The starting design is a nanobody that sits across strands, loops and helices of UPF0738 protein Bcer98_0913 from Bacillus cytotoxicus.

Target: MQNKIQVKSVKERENALIFCAENTEIEVKELTARNHVLVDSDHLSFLYILENESSFVYVSIPHTCWEAMREAMQQDKKMFVHVNDMEIELEQLKEELEYLIRNIEGNANYGEELVSAVEKVFL

Starting nanobody: EVQLVESGGGLVQPGRSLTLSCAASGFTFGILAMGWYRQAPGKQRELVAAIMLGRTTYADSVKGRFTISRDNAKNSIYLQMNSLRPEDTALYYCAALPRGGAFYYWGQGTQVTVSS

The two are predicted to dock like this:
């Protein structure tokens, strides 16, 4: 069973980008950042890993949010997820994405559609 | 040239033990998760045990009997299988998820047969 927090939209603040997520029954008060990102090629999404005492919880950032995310990275803004009236900083998201984008560029193992979407937005 | 090489399978009697090993090489950015899956004839491949970011997960059918461990210095994982049963008979695959990966790499598998 995959524990996902689904991002639906973004909101900008002066020095931050907020990923606005659907409400969830997942316990969010105990979540801490684990500073790692996975790729979900089937849904054209990045999954940021959070952790509570019992499990990992994945923040799904779909490709529809990537242009805003790129701009936030370029401006060195902090990035947060807002879920269930909580804000959680996605620590080191910029650094993890920079490594990940280099590994995805031209890499057919990630799937043609994902590679094309990443290259279009970030490269 | 990513490689996953399993070893340690064989034929054993019920109630006995085996240790499986899997060595990983060729992962440029490191490995986020490693684990063991198994596939019995005519059945779907299923998770047996995994380690991701220091957390272990076990299938209910093996809890208390199997133990997964990882040796980061050797880039290897092990599966200690105790109290083996005939229903544990399967081809056991090592799997690895690279850092930032969308997909698992798979080994060729090692056969475990539990039979009188």
């Amino acid at each position: 069973m995959q524990n996902k927090i689904q991002v639906k939209s973004v909101k900008e603040r002066e020095n931050a980008l907020i990923f606005c997520a659907e409400n969830t029954e997942i316990e969010v008060k105990e979540l801490t950042a684990r500073n790692h990102v996975l790729v979900d090629s089937d849904h054209l999404s990045f999954l940021y890993i959070l952790e509570n005492e019992s499990s990992f919880v994945y923040v799904s950032i779909p490709h529809t949010c990537w242009e805003a995310m790129r701009e936030a990275m370029q401006q060195d803004k902090k990035m947060f997820v807002h879920v269930n009236d909580m804000e959680i900083e996605l620590e080191q998201l910029k650094e993890e994405l920079e490594y990940l984008i280099r590994n995805i560029e031209g890499n057919a193992n990630y799937g043609e559609e994902l590679v094309s979407a990443v290259e279009k937005v970030f490269l | 040239e990513v490689q996953l090489v399993e070893s340690g399978g064989g034929l054993v009697q019920p109630g006995r033990s085996l240790t499986l090993s899997c060595a990983a090489s060729g992962f440029t950015f490191g490995i986020l998760a490693m684990g063991w899956y198994r596939q019995a004839p005519g059945k779907q491949r299923e998770l047996v045990a995994a380690i991701m970011l220091g957390r272990t997960t076990y299938a209910d059918s093996v809890k208390g009997r199997f133990t997964i461990s990882r040796d980061n210095a050797k880039n290897s994982i092990y599966l200690q299988m105790n109290s083996l049963r005939p229903e544990d008979t399967a081809l056991y695959y090592c799997a690895a998820l690279p850092r930032g990966g969308a997909f698992y790499y798979w080994g060729q598998g090692t056969q475990v047969t539990v039979s009188s």

Numbering is sequential along each chain. In CDR1, Phe29 meets target Tyr99 and Asn103, while Leu32 meets target His36 and Leu38. CDR2 gathers around target Phe56, and CDR3 reaches target Val39 and the helical residues Glu96, Tyr99, Asn109 and Tyr110. All structures and binding effects here are computed predictions, not measurements. Each mutant is made from, and compared with, the best design so far, called the incumbent.

## Phenylalanine 29 to glycine

Does binding rise after changing phenylalanine 29 to glycine? Yes, it is predicted to rise. The CDR1 ring lies against target Tyr99 and Asn103, whereas glycine only grazes Tyr99. Lost contact does not explain a gain, though a less bulky, more flexible loop may settle better. This mutant becomes the incumbent.

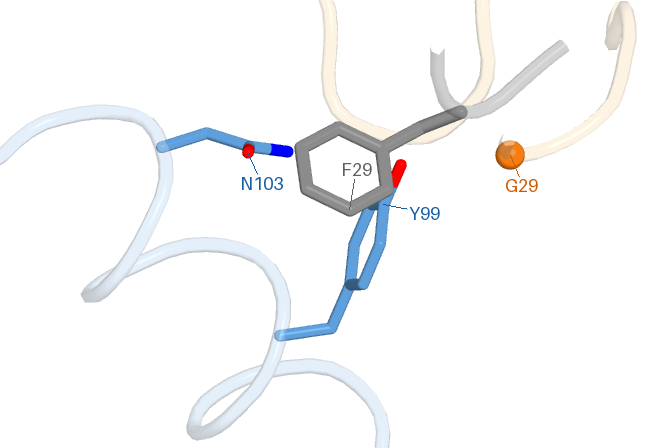
Phenylalanine 29 to glycine, with the old side chain gray, the new residue orange, and target Tyr99 and Asn103 blue. Each close-up shows one of several predicted models, with close polar atoms joined by dashes; some don't hold up in repeat predictions, and the text doesn't count them.

## Alanine 33 to glycine

Does the alanine 33 to glycine mutant bind more tightly than the incumbent? Yes, slightly more tightly in the prediction. Neither residue at this CDR1 position steadily touches the target. Elsewhere, binder Leu97 gains contact with target Leu38, and binder Gly101 forms a backbone-to-backbone hydrogen bond with target Val39. Removing the methyl group may let CDR3 adjust. The change is kept.

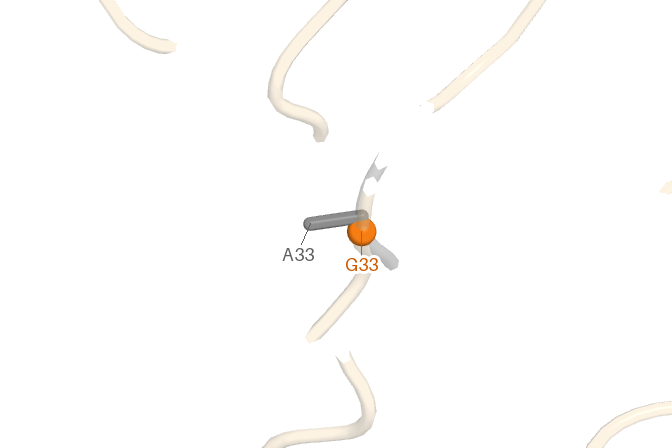
Alanine 33 to glycine, with no target residue close enough to draw.

## Phenylalanine 103 to valine

Would the phenylalanine 103 to valine mutant bind the target better or worse than the incumbent? Slightly better, as modelled. The CDR3 ring rests on target Asn109 and Tyr110, while the smaller valine makes no lasting contact. The ring seems dispensable, but the contacts leave the gain unexplained. This change joins both glycines in the incumbent.

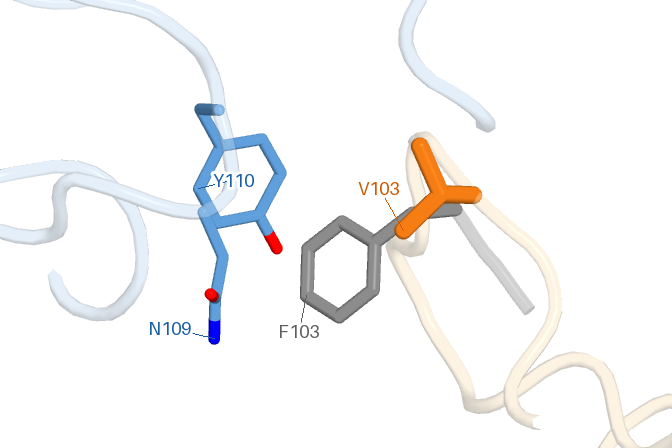
Phenylalanine 103 to valine, with target Asn109 and Tyr110.

## Leucine 32 to isoleucine

How does changing leucine 32 to isoleucine affect recognition? Predicted recognition looks essentially the same. Leucine nestles against target His36 and Leu38, which isoleucine only brushes, and binder Leu53 loses contact with target Arg34. Keeping a hydrophobic side chain of equal size may be enough. The incumbent stays.

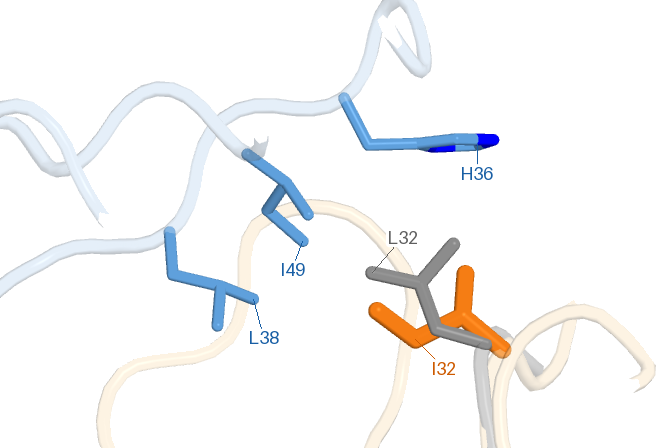
Leucine 32 to isoleucine, with target His36, Leu38 and Ile49.

## Glycine 29 to phenylalanine

Does binding rise after changing glycine 29 back to phenylalanine? No, predicted binding falls sharply. Glycine skims target Tyr99, but the restored ring finds no steady partner. Binder Leu32 loses target Leu38, and binder Arg55 loses its close fit against target Glu51 and its hydrogen bond to the Ser54 backbone. Bulk here may shift the neighbouring loops. Glycine stays.

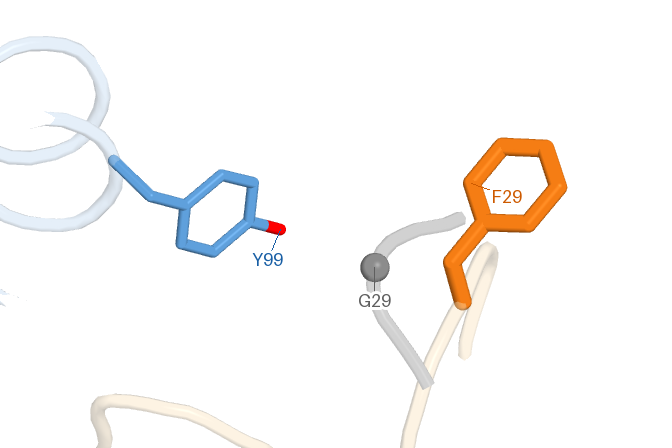
Glycine 29 to phenylalanine, with target Tyr99.

## Leucine 32 to glutamine

Does the leucine 32 to glutamine mutant bind more tightly than the incumbent? No, it is expected to bind far less tightly. Leucine covers target His36 and Leu38, but with glutamine the nanobody cannot be placed reliably. A polar amide probably suits this partly hydrophobic patch poorly. The change is dropped.

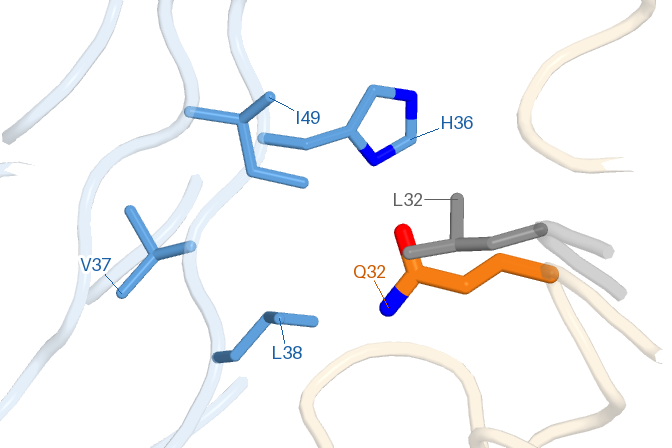
Leucine 32 to glutamine, with target His36, Val37, Leu38 and Ile49.

## Arginine 99 to glutamate

Would the arginine 99 to glutamate mutant bind the target better or worse than the incumbent? Far worse, by prediction. This CDR3 arginine forms a salt bridge with target Glu96 and leans on target Tyr99. Glutamate would bring like charges together, which may be why no dependable binding arrangement emerges. Arginine stays.

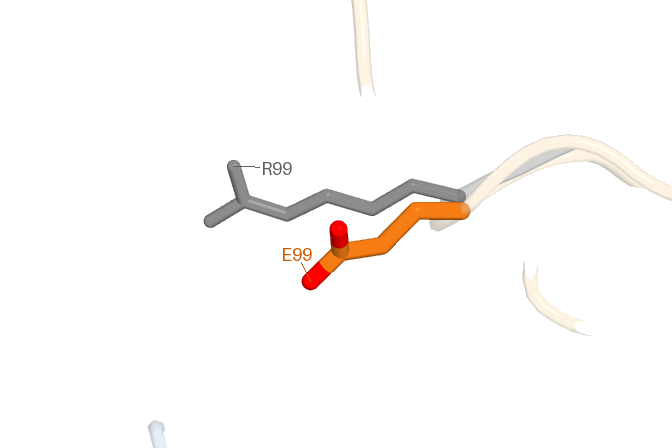
Arginine 99 to glutamate, with the old binder laid onto the new pose and no target residue close enough to draw.

## Methionine 52 to leucine

What does changing methionine 52 to leucine do to recognition? Modelled recognition suffers. Both side chains touch target Phe56 from CDR2. Binder Val103 gains target Asn109, but binder Leu32, Leu53 and Arg55 lose their packing against target Leu38, Arg34 and Glu51, respectively. Branched leucine may fit less easily than flexible methionine, displacing its neighbours. The incumbent stands.

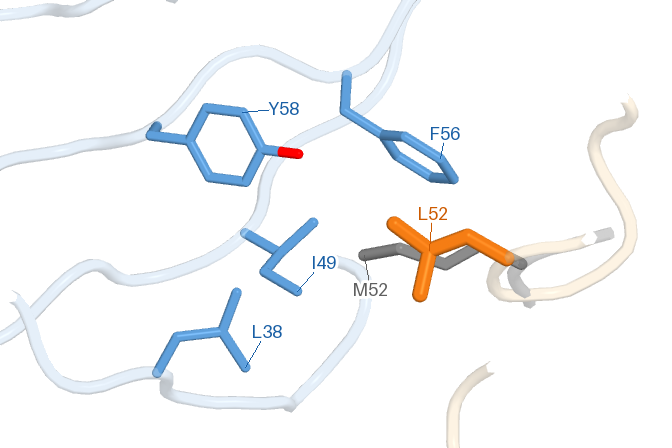
Methionine 52 to leucine, with target Leu38, Ile49, Phe56 and Tyr58.

## Leucine 32 to arginine

Does changing leucine 32 to arginine hurt or help? It badly hurts predicted binding. Leucine's fit against target His36 and Leu38 gives way to an uncertain placement of the whole nanobody. A long, charged side chain is probably costly to bury here, consistent with the glutamine result. Leucine is retained.

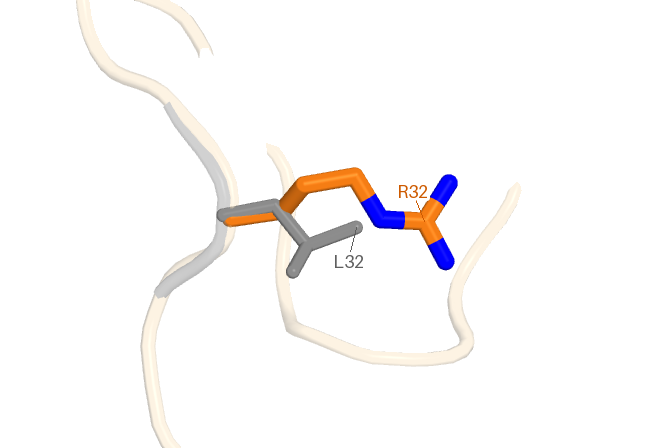
Leucine 32 to arginine, with the old binder overlaid on the new pose and no target residue near enough to show.

## Arginine 55 to lysine

Does binding rise after changing arginine 55 to lysine? No, it is predicted to fall. Lysine keeps this CDR2 position's salt bridge with target Glu51 and its contacts with Ser55 and Phe56. Its hydrogen bonds reach the target backbone at Asn52 and Glu53, rather than Asn52 and Ser54. Binder Leu32 also loses target Leu38, and binder Leu53 loses target Ile49. Arginine's broad, flat tip seems to matter beyond its charge, and arginine stays.

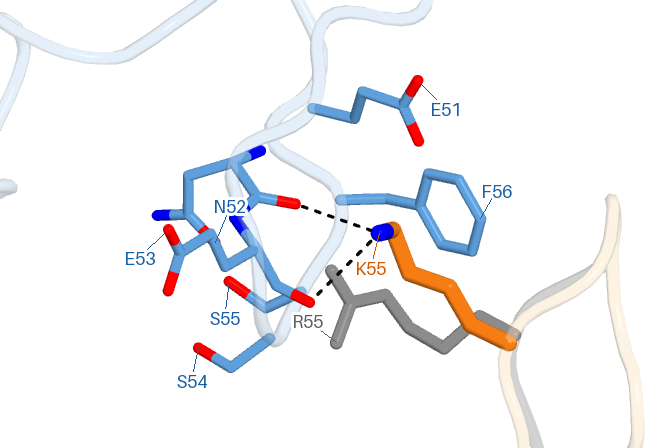
Arginine 55 to lysine, with target Glu51 through Phe56.

## Arginine 55 to valine

Does the arginine 55 to valine mutant bind more tightly than the incumbent? No, far less tightly, as computed. Valine touches only target Phe56, giving up Ser55, the Glu51 salt bridge and the backbone hydrogen bonds. Binder Leu32 again loses target Leu38. A short, nonpolar side chain cannot supply the polar links, which likely explains why it fares worse than lysine. The change is discarded.

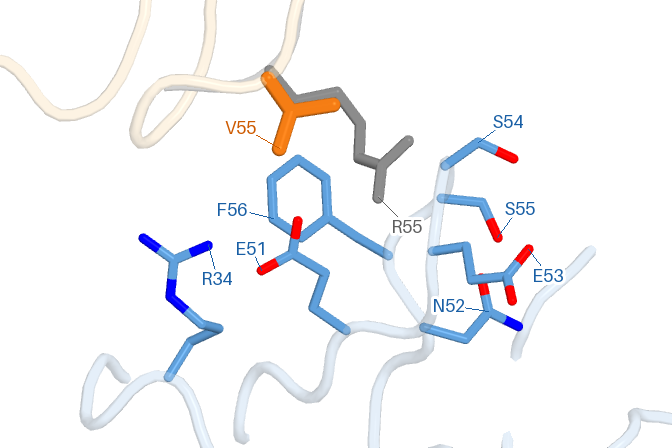
Arginine 55 to valine, with target Arg34 and Glu51 through Phe56.

## Alanine 102 to serine

Would the alanine 102 to serine mutant bind the target better or worse than the incumbent? Neither, as predicted binding is about the same. Both small side chains sit against target Val39 and Tyr110, so the added hydroxyl in CDR3 appears tolerated without adding anything useful. The incumbent keeps alanine.

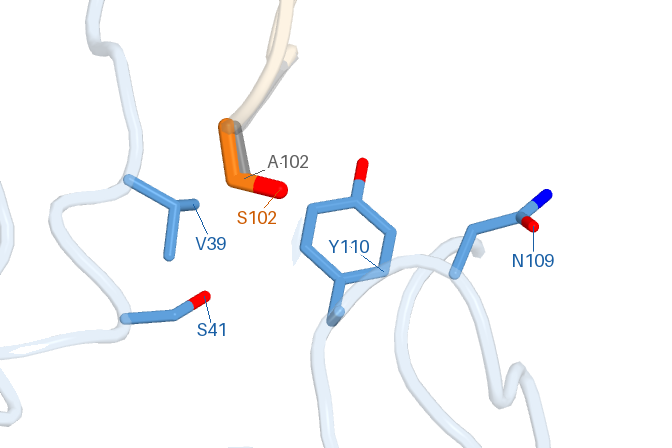
Alanine 102 to serine, with target Val39, Ser41, Asn109 and Tyr110.

## Methionine 52 to isoleucine

How does changing methionine 52 to isoleucine affect recognition? It is expected to suffer. Contact with target Phe56 survives, but binder Leu32 and Leu53 lose target Leu38 and Arg34, respectively. The leucine mutant shares those losses, suggesting that this position prefers an unbranched chain. Methionine stays.

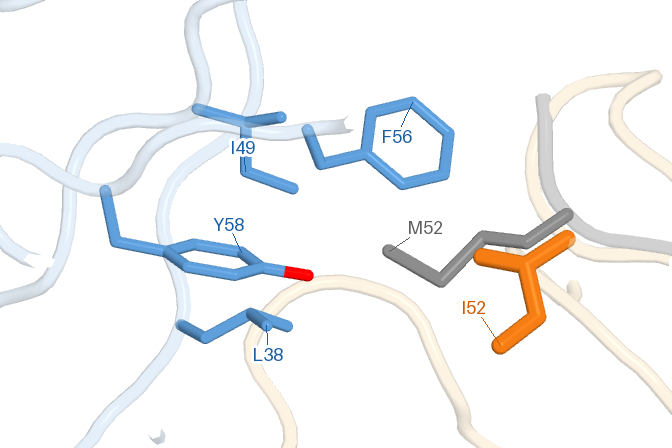
Methionine 52 to isoleucine, with target Leu38, Ile49, Phe56 and Tyr58.

## Arginine 99 to alanine

Does changing arginine 99 to alanine hurt or help? It greatly hurts modelled binding. A methyl group cannot replace arginine's bridge to target Glu96 or its reach along target Tyr99, and the nanobody's position becomes unclear. Removing the long, charged side chain seems damaging even without charge reversal. The incumbent is unchanged.

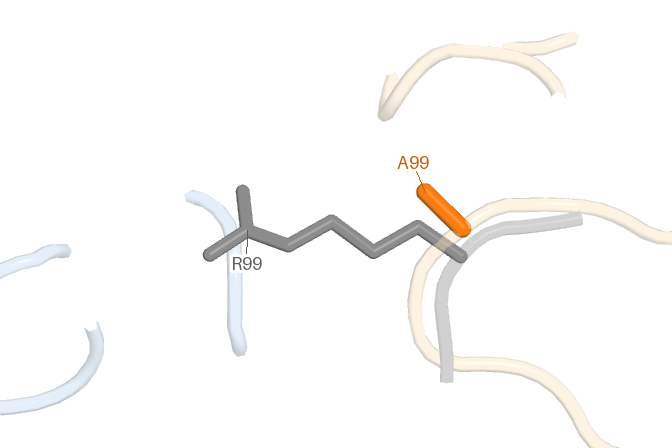
Arginine 99 to alanine, with the old binder superimposed on the new pose and no target residue close enough to draw.

## Arginine 99 to isoleucine

Does binding rise after changing arginine 99 to isoleucine? No, computed binding falls steeply. Isoleucine could in principle offer target Tyr99 a hydrophobic surface, but it cannot pair with target Glu96, and no trustworthy placement results. Together with glutamate and alanine, it points to a need for arginine's charge and reach. The change is not kept.

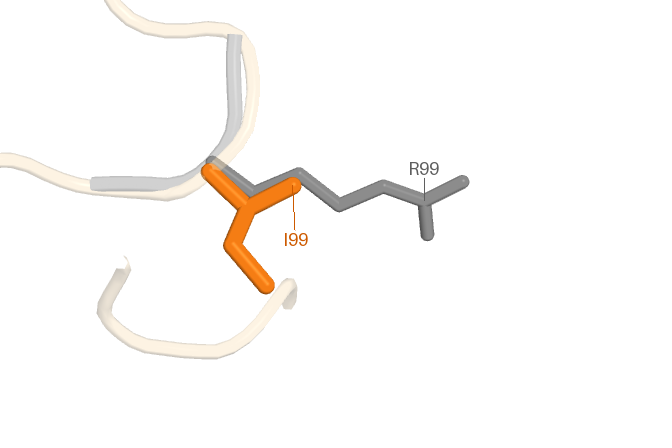
Arginine 99 to isoleucine, with the old binder laid onto the new pose and no target residue near enough to show.

## The resulting design

The best design combines phenylalanine 29 to glycine, alanine 33 to glycine and phenylalanine 103 to valine. It is predicted to bind far better than the start, with moderate confidence in its interface.

Final nanobody: EVQLVESGGGLVQPGRSLTLSCAASGFTGGILGMGWYRQAPGKQRELVAAIMLGRTTYADSVKGRFTISRDNAKNSIYLQMNSLRPEDTALYYCAALPRGGAVYYWGQGTQVTVSS

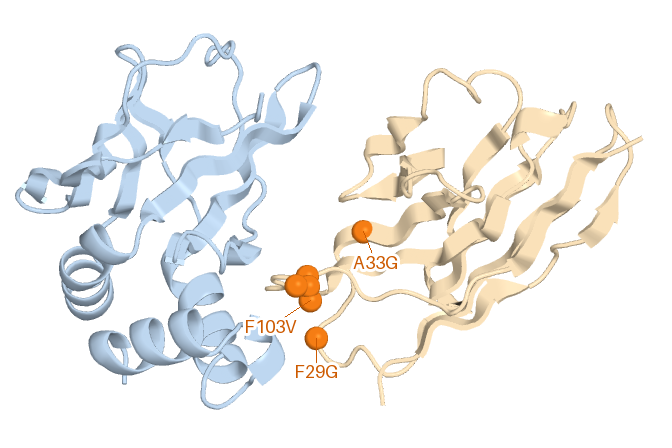
The whole final complex, with the target pale blue, the binder pale orange and the side chains that differ from the start as orange spheres.

What does this target want from a binder? The predictions favor arginines at binder positions 55 and 99, one pairing with target Glu51 and the adjoining backbone, the other with target Glu96. They also favor a hydrophobic set: leucine or isoleucine at binder position 32 beside target His36 and Leu38, and methionine at 52 against target Phe56. Binder Leu53 and Leu97 add nonpolar contact, while Gly100, Gly101 and Tyr105 hydrogen-bond to target Tyr110, Val39 and Asn109, respectively, though no mutant tests these positions.

Elsewhere in the binder, the predictions favor glycine at 29, slightly prefer glycine at 33 and valine at 103, and accept alanine or serine at 102. They argue against phenylalanine at 29, glutamine or arginine at 32, branched replacements at 52, and giving up either interface arginine, even for lysine at 55.